The binder covers a patch of a DUF3052 family protein from Gryllotalpicola made up of helical stretches, a little strand and a loop near the C-terminus. The surface mixes exposed hydrophobic side chains with acidic residues and arginines. All structures and binding effects here are computed, not measured.

Target: MADTVAEHLQVKKGESIAIVGATAEQRALLLPLPEGSTEASVADADAVFAFSPDLDQLHRDLADLLPQLVNTRVVWLGYLKGGKGPLNRDIIARAVLEHGWRAIGNRPLNDEWSAVRVRPLKNDEDPLALRP

Starting minibinder (92 residues): SEEEEIAAILEGYSDEEKRMILFVAVYRAYRANGASKQEAYRAHANGQYVKIMKYYVRRYLRRHKKKKKKKKKKDEDEDEDEDEDEDEDEDQ

Here is the predicted structure of the unmutated complex.
């Protein structure tokens, strides 16, 4: 059986998932979930997929979400690729640096959407030097 | 005031850069005083470590300038947490 989208984004079968801030279209990108996976709250999920409509809301969403996610195994921030929306890989990477996180990867969700993988900065990492 | 002193230290940095520097300074101050990672990440809005925040802002800037002068080596990212440059569909 082919892996689900979430499994291509490093989510394991049976892991819990939270999908946050998503429209119905965005949520559908992640369905079906991996075998054995269930939805959980942001605070309890093994993996979090978050969507924000623009940069101002992204900053508000990051301020709310990221402190809850410091021990979360996998965190992805989705965006519409190809310059068709207000967010992109570099914009997201710069935004998370203001919140003590950094981008570490980028993967397609489908032909139109991608996601940036993010994690907390490590003690020896310099956010000014990490800007794309 | 302490805020005015910090603002003077950070003069010349953009608002984006200031937010990056201040987050790191607060985080490191809390961790140095025994806070958990979660507490340190939440501390930014708390303000309780304002007195030592100047020290951590100056420490960060000194290290940043030192790294900049040496020019970042092409060392691999020792993090090894995940695939940092695997986007083959990125079209930005």
């Amino acid at each position: 059986m082919a892996d689900t989208v979430a499994e291509h984004l490093q989510v394991k079968k049976g892991e819990s998932i939270a999908i946050v801030g998503a429209t119905a279209e965005q949520r559908a990108l992640l369905l079906p979930l991996p075998e054995g996976s269930t939805e959980a709250s942001v605070a309890d999920a093994d993996a979090v997929f978050a969507f924000s409509p623009d940069l101002d809301q992204l900053h508000r969403d990051l301020a709310d979400l990221l402190p809850q996610l410091v021990n979360t195994r996998v965190v992805w921030l989705g965006y519409l690729k190809g310059g068709k929306g207000p967010l992109n890989r570099d914009i997201i990477a710069r935004a998370v640096l203001e919140h003590g996180w950094r981008a570490i990867g980028n993967r397609p969700l489908n032909d139109e959407w991608s996601a940036v993988r993010v994690r907390p900065l490590k003690n020896d990492e310099d956010p000014l030097a990490l800007r794309p | 005031s302490e805020e005015e002193e910090i603002a003077a230290i950070l003069e010349g940095y953009s608002d984006e850069e200031k937010r990056m520097i201040l987050f790191v300074a607060v985080y490191r101050a809390y961790r140095a005083n025994g806070a958990s990672k979660q507490e340190a990440y939440r501390a930014h809005a708390n303000g309780q470590y304002v007195k030592i925040m100047k020290y951590y802002v100056r420490r960060y800037l000194r290290r940043h300038k030192k790294k900049k002068k040496k020019k970042k080596k092409k060392d691999e990212d020792e993090d090894e947490d995940e695939d940092e440059d695997e986007d083959e569909d990125e079209d930005q």

Binder helix 2 lays M20, I21 and V24 against the area around target P127 and L128, while binder E16, E17 and R19 form salt bridges with target R94, R131 and E98, respectively. Helix 3 sets Y41 against target V70, G100 and W101, and helix 4 brings Y60 and H64 to target D126 and L128. Each mutant is made from the best design so far, called the template, and compared with it. Edits always refer to the binder.

## Mutant 1: helix 4 and the following loop

D77R+D79E comes out equivalent to the starting design in predicted binding. Neither position has a lasting target contact before or after, which may be why even a charge reversal matters so little. The binder shifts and its Y41 loses a hydrogen bond to the backbone of target G100, with no evident net cost. The template stays.

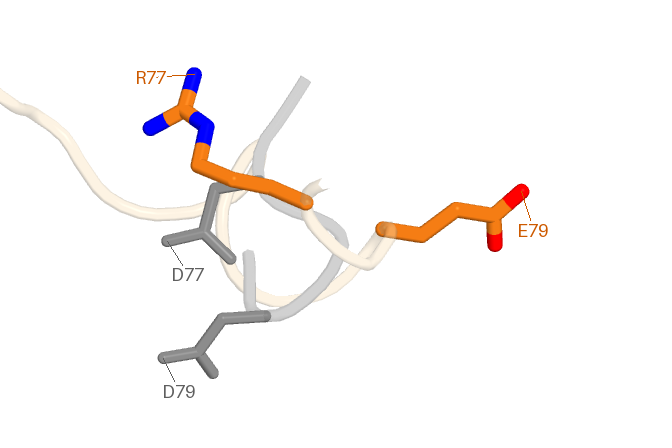
D77R+D79E, with the old binder laid onto the new pose and no target residue close enough to draw; close-ups show old side chains in gray, new ones in orange and target residues in blue. Throughout, dashed lines are the polar contacts of just the one model drawn; some don't hold up in repeat predictions, and the text doesn't count them.

## Mutant 2: helix 4 and the tail

For Y60W+D83L+Q92E, we'd expect weaker binding than the template's. Binder W60 still lies against target D126, P127 and L128, but without the tyrosine hydroxyl it drops the hydrogen bonds to D126 and the L128 backbone. Binder L83 finds new contacts with target Q10, G105, R107 and R117, position 92 stays unengaged, and the pose moves. The lost hydrogen bonds are a plausible cause, though not an isolated one. These edits are dropped.

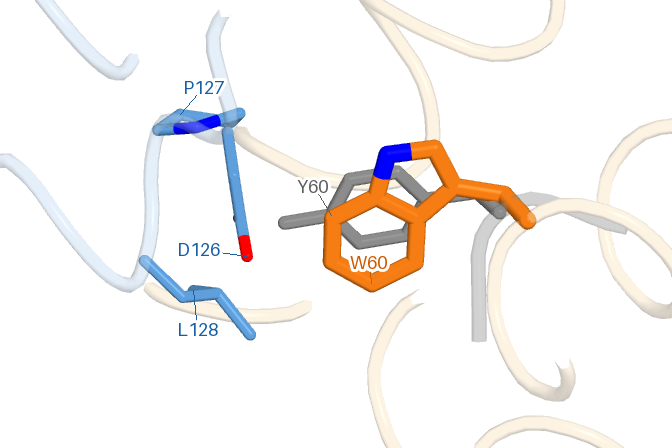
Y60W beside target D126, P127 and L128.

## Mutant 3: positions 27 and 44

What is modeled here is Y27R+H44F, and it appears to enhance binding. Binder Y27 only grazes target N123, whereas R27, a long and flexible donor, hydrogen-bonds to the backbone of target L121 and K122. Position 44 goes from no steady contact to brushing target E98 and H99.

As the pose adjusts, binder F23 trades target H99 for L121, binder K37 reaches target V70, and binder R28 lets go of the target E125 backbone. The arginine looks the likelier contributor, but the edits are not separated. This becomes the template.

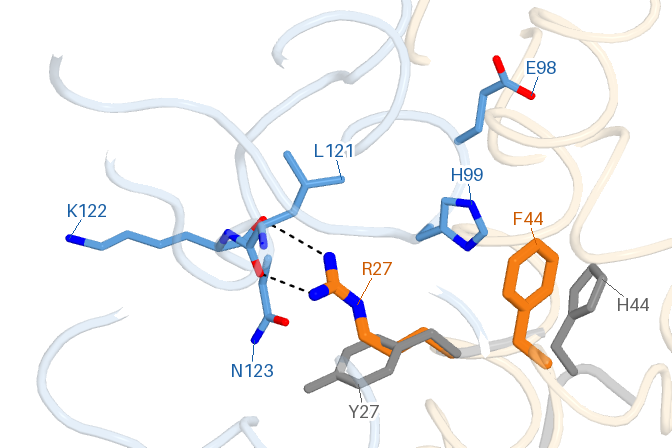
Y27R+H44F with target E98, H99, L121, K122 and N123.

## Mutant 4: helix 3

K37R+Y41K is predicted to weaken affinity sharply, and the mutant cannot be placed reliably on the target. In the template, binder K37 rests against target V70 and P120. Binder Y41 sits among target P67, V70, G100 and W101 and hydrogen-bonds to the G100 and L121 backbone. Lysine probably makes a poor substitute for a ring in this largely nonpolar spot, though R37 may also cost something. The template is kept.

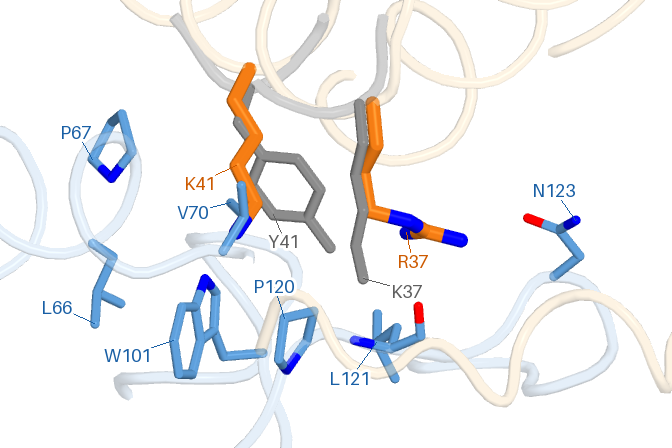
K37R+Y41K laid onto the template's pose, near target P67, V70, W101 and P120.

## Mutant 5: positions 37 and 60

The computed effect of K37I+Y60W on binding is a large reduction, with no dependable pose. Branched isoleucine may lack the reach of binder K37 toward target V70 and P120, and tryptophan again removes the hydroxyl that binder Y60 offers target D126. Mutant 2 keeps a pose with W60, so the difference may lie in I37 or the changed background. Neither edit is retained.

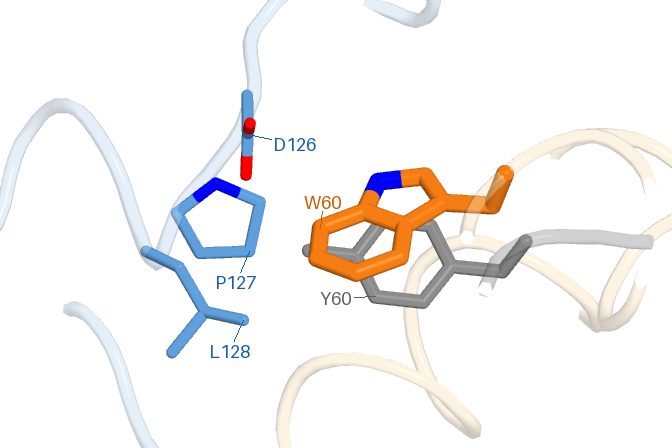
Y60W with target D126, P127 and L128.

## Mutant 6: positions 17 and 45

In this model, E17D+A45W leaves the binder much worse at binding. The shorter D17 keeps the salt bridge to target R131 and the contact with target L128, but no longer lies along R131. Binder A45 just skims target A63 and P67, while W45 presses against them and target H99. Extra contact is no guarantee of a better fit, and the indole may be too bulky here. The template stands.

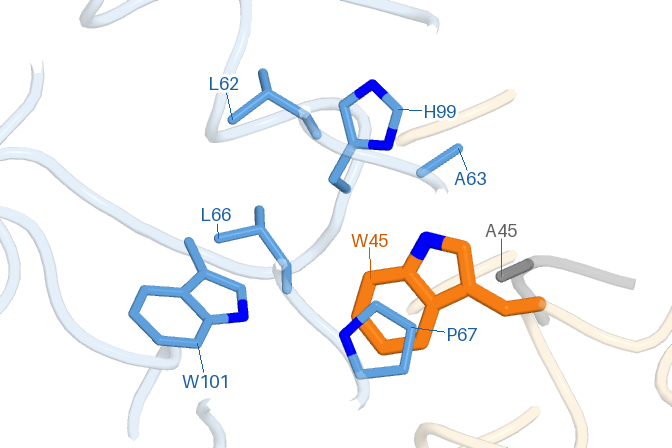
A45W among target L62, A63, L66, P67, H99 and W101.

## Mutant 7: helices 3 and 4

Y41A+F44Y+H64M is predicted to be far worse than the template, and no trustworthy pose emerges. Alanine removes the binder ring that fills the space by target V70 and W101. Methionine gives up the hydrogen bond from binder H64 to target D126, and Y44 adds a hydroxyl near target E98 and H99. Together with mutant 4, this suggests that Y41 matters, although neither tests it alone. The edits are discarded.

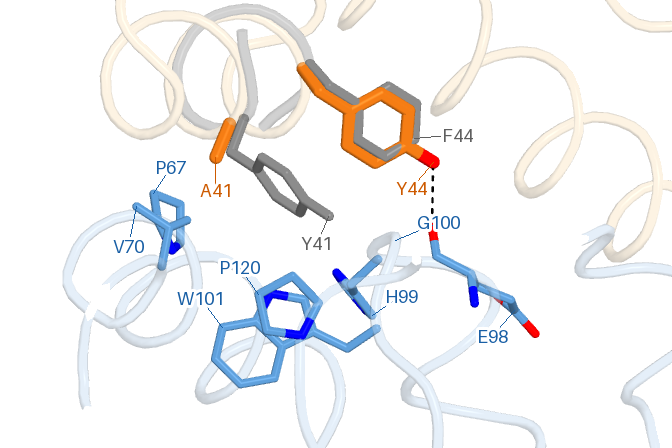
Y41A+F44Y with target P67, V70, E98, H99, G100, W101 and P120.

## Mutant 8: charges on helix 2

With E17K+R27E, we'd expect much weaker binding, and the binder's placement becomes uncertain. K17 puts a positive charge where the glutamate pairs with target R131. E27 cannot donate hydrogen bonds to the backbone of target L121 and K122, and it brings negative charge toward an already acidic loop. Either reversal could be responsible, and neither goes forward.

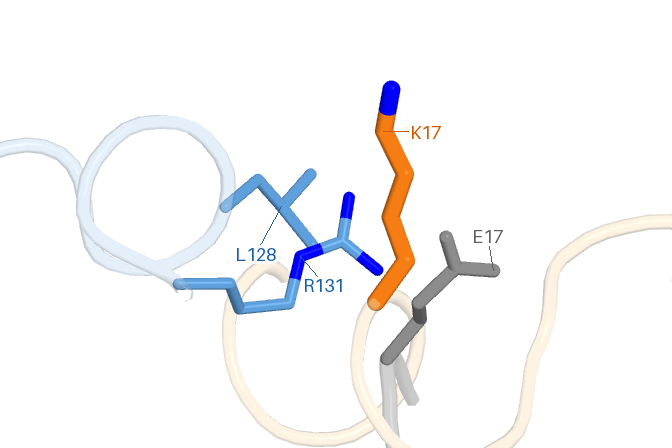
E17K laid onto the template's pose, beside target L128 and R131.

## Mutant 9: positions 19, 45 and 60

Modeling R19E+A45M+Y60H suggests severely impaired binding, without a credible pose. Binder R19 forms a salt bridge with target E98, which a glutamate would be expected to repel. M45 adds bulk near target A63 and P67, and H60 has less reach toward target D126 than tyrosine. The blame cannot be divided among them, and the template is unchanged.

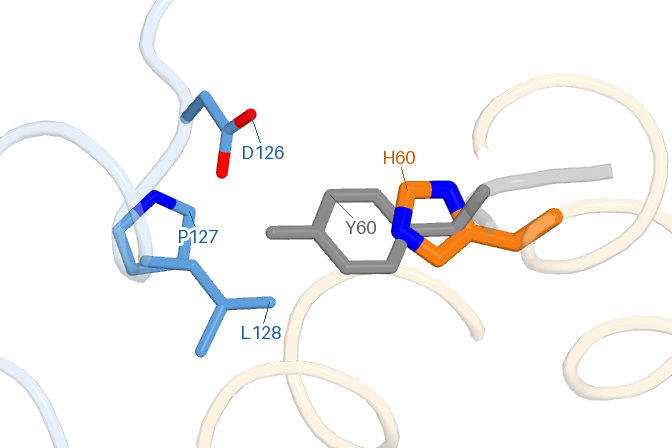
Y60H laid onto the template's pose, with target D126, P127 and L128.

## Mutant 10: positions 23 and 67

F23M+K67R improves predicted affinity. Binder M23 keeps the contact with target G100 and swaps target L121 for H99. Binder R67 gives up the lysine's hydrogen bond to the target D124 backbone and settles against target D126, where a positive side chain should be comfortable. Binder R27 also gains a hydrogen bond to target N123. It is unclear which edit helps, and both enter the template.

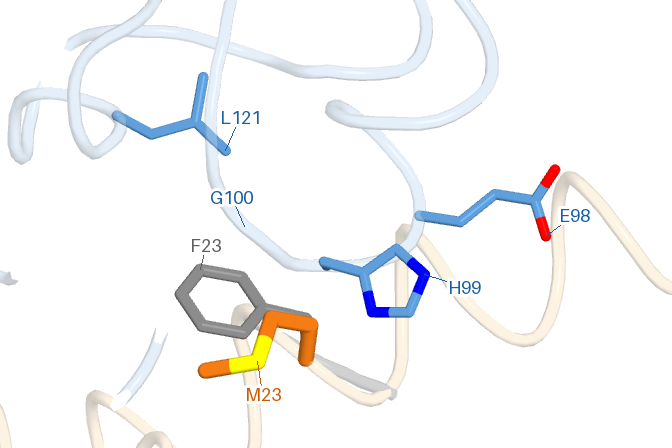
F23M with target E98, H99, G100 and L121.

## Mutant 11: positions 21 and 38

The modeled effect of I21F+Q38Y is a steep drop in binding, leaving no reliable pose. In the template, binder I21 touches target L128 and binder Q38 hydrogen-bonds to the backbone of target P67. Large rings may crowd these sites, and tyrosine is unlikely to reproduce the amide's hydrogen-bond geometry. The template stays.

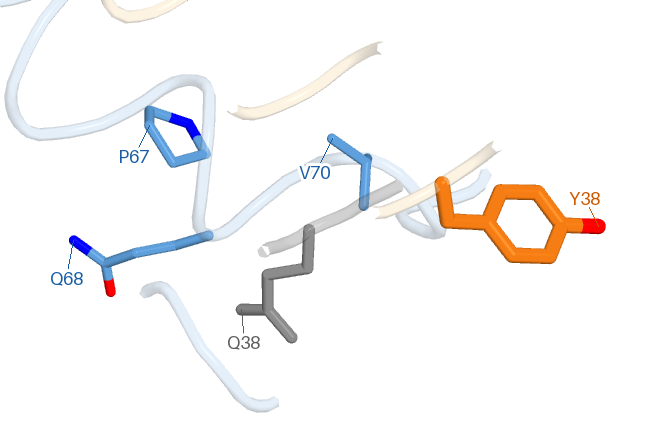
Q38Y laid onto the template's pose, near target P67, Q68 and V70.

## Mutant 12: positions 20 and 31

In this model, M20L+R31D makes a far poorer binder. Like methionine, binder L20 touches target L97, E98, P127, L128 and R131, and binder D31 loses only a glancing contact with target N123. Elsewhere, binder E16 gains a salt bridge to target R131 and binder R28 engages target N123, while E16 and binder M23 lose their packing against target E98 and H99, respectively.

These contacts don't explain so large a drop. Leucine's shape, or another acid near the target's acidic loop, might. Both edits are dropped.

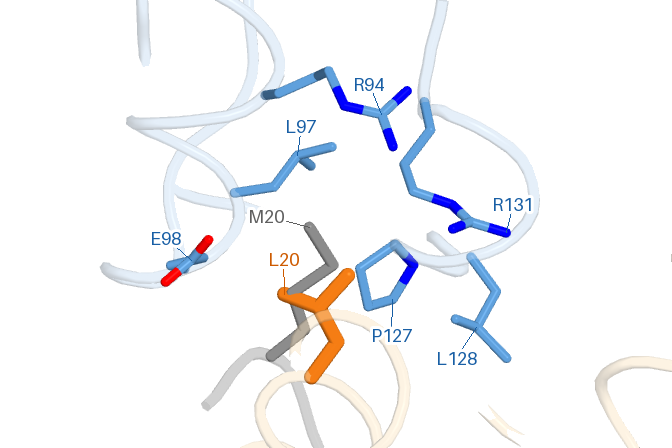
M20L among target R94, L97, E98, P127, L128 and R131.

## Mutant 13: helices 1 and 2

E11A+M20I+M23F comes out better than the template in predicted binding. Position 11 has no steady target contact either way. Binder I20 keeps the methionine's partners, and the restored F23 meets target G100 and L121. Binder E16 adds a salt bridge to target R131, and binder Y60 regains its hydrogen bond to the target L128 backbone.

The more rigid isoleucine may fit better, but it is not tested alone. Since phenylalanine returns in an improved design, M23 seems inessential to the gain in mutant 10. This is the new template.

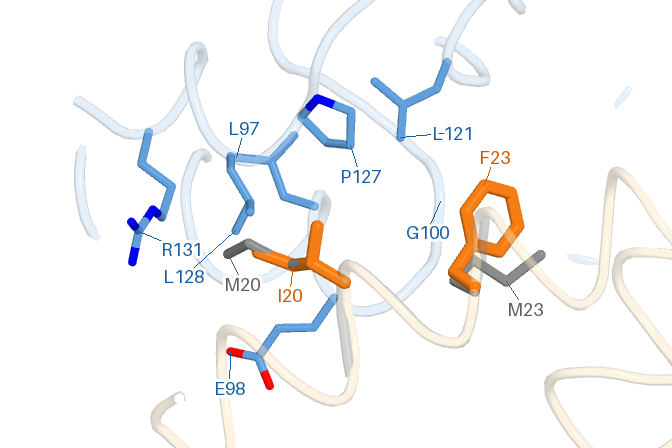
M20I+M23F with target L97, E98, G100, L121, P127, L128 and R131.

## Mutant 14: positions 4 and 52

For E4A+I52N, we'd expect stronger binding than the template's. Neither position, in helix 1 and a loop respectively, holds a target contact before or after, so contacts offer no explanation. An indirect effect on the binder's fold is possible, as alanine suits helices and asparagine suits many turns. Both edits are carried forward.

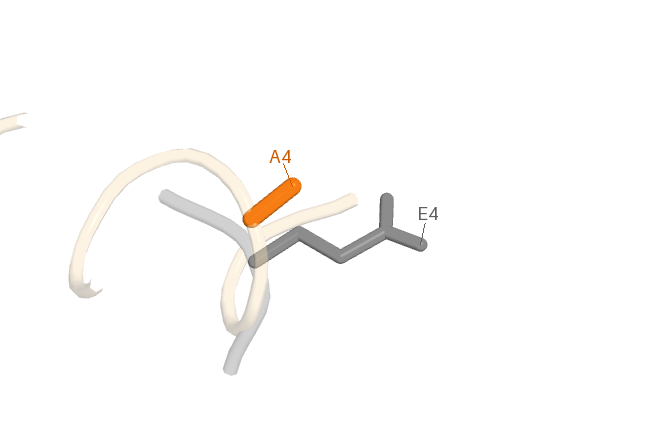
E4A, with no target residue close enough to draw.

## Mutant 15: positions 37 and 60

K37R+Y60H appears in the model to impair binding heavily. The pose shifts, and binder R37 only skims target V70 and P120, where lysine sits snugly. Binder H60 loses the hydrogen bonds to target D126 and the L128 backbone, keeping only faint contact with target P127 and L128. Histidine is probably too short for the tyrosine's job, though both sites loosen together. The template is kept.

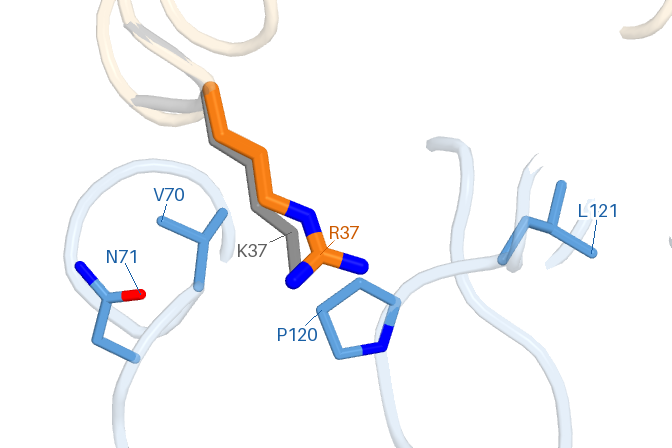
K37R near target V70, N71, P120 and L121.

## Mutant 16: positions 17 and 27

E17T+R27F weakens predicted affinity. Binder T17 still touches target L128, but a hydrogen bond replaces the salt bridge to target R131. Binder F27 has no donor for target N123 or the L121 backbone and loses steady contact altogether. In the shifted pose, binder R28 bonds to the target N123 backbone and binder Y41 reaches target P120, while binder K37 leaves target V70. The gains apparently don't cover the losses, so the template stands.

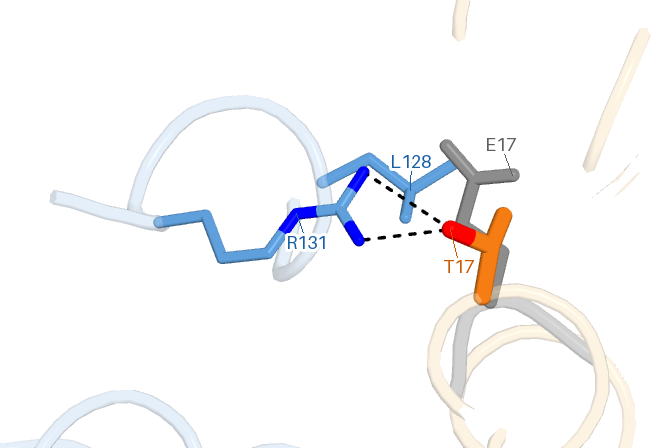
E17T beside target L128 and R131.

## Mutant 17: positions 19 and 38

The computed effect of R19Q+Q38L on binding is a large reduction. Binder Q19 still touches target E98 but cannot form the salt bridge. Binder L38 stays against target V70 but loses the hydrogen bond to the target P67 backbone, and binder R42 also leaves P67. Packing alone seems a poor replacement for these polar interactions, and neither edit is kept.

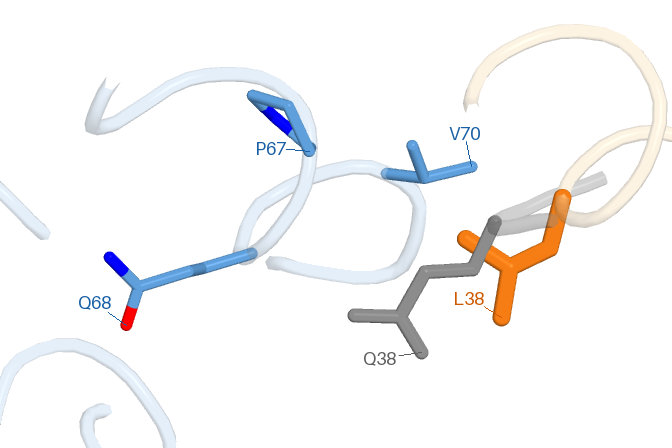
Q38L with target P67, Q68 and V70.

## What this target wants

The best design is mutant 14, which carries E4A+E11A+M20I+Y27R+H44F+I52N+K67R and is predicted to bind far better than the start, with a confidently modeled interface.

Final sequence: SEEAEIAAILAGYSDEEKRIILFVAVRRAYRANGASKQEAYRAFANGQYVKNMKYYVRRYLRRHKKRKKKKKKKDEDEDEDEDEDEDEDEDQ

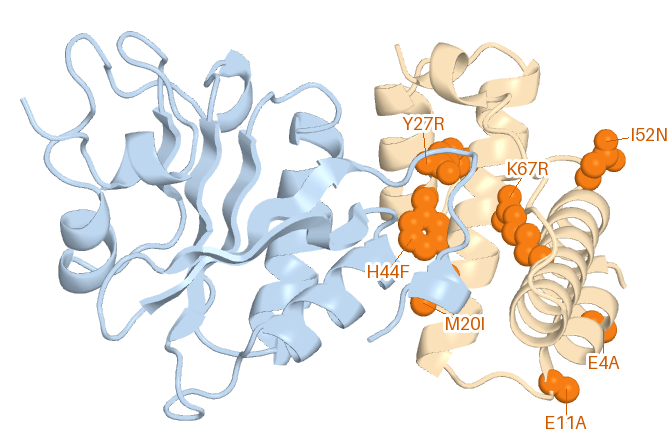
The final complex, with the target in pale blue, the binder in pale orange and side chains that differ from the start as orange spheres.

Because the edits come in groups, preferences at single positions are inferences. The predictions favor a hydrophobic face on binder helix 2, with I20, I21 and V24 around target P127 and L128, and F23 by target G100 and L121. Around that face they favor matched charges: binder E16 and E17 toward target R94 and R131, and binder R19 toward target E98. Binder R27 supplies hydrogen bonds to the target loop at L121 and N123.

On helix 3, the predictions favor Y41 against target P67, V70, G100 and W101, supported by lysine at binder position 37 and glutamine at 38. On helix 4, they favor Y60 and H64 hydrogen-bonding to target D126, with binder R67 alongside.

The designs predicted to fare worse suggest avoiding reversed or neutralized salt bridges, replacement of either interface tyrosine, and loss of the donors at binder positions 27 and 38. Extra bulk at binder positions 21 and 45 is also suspect, as is M20L paired with R31D.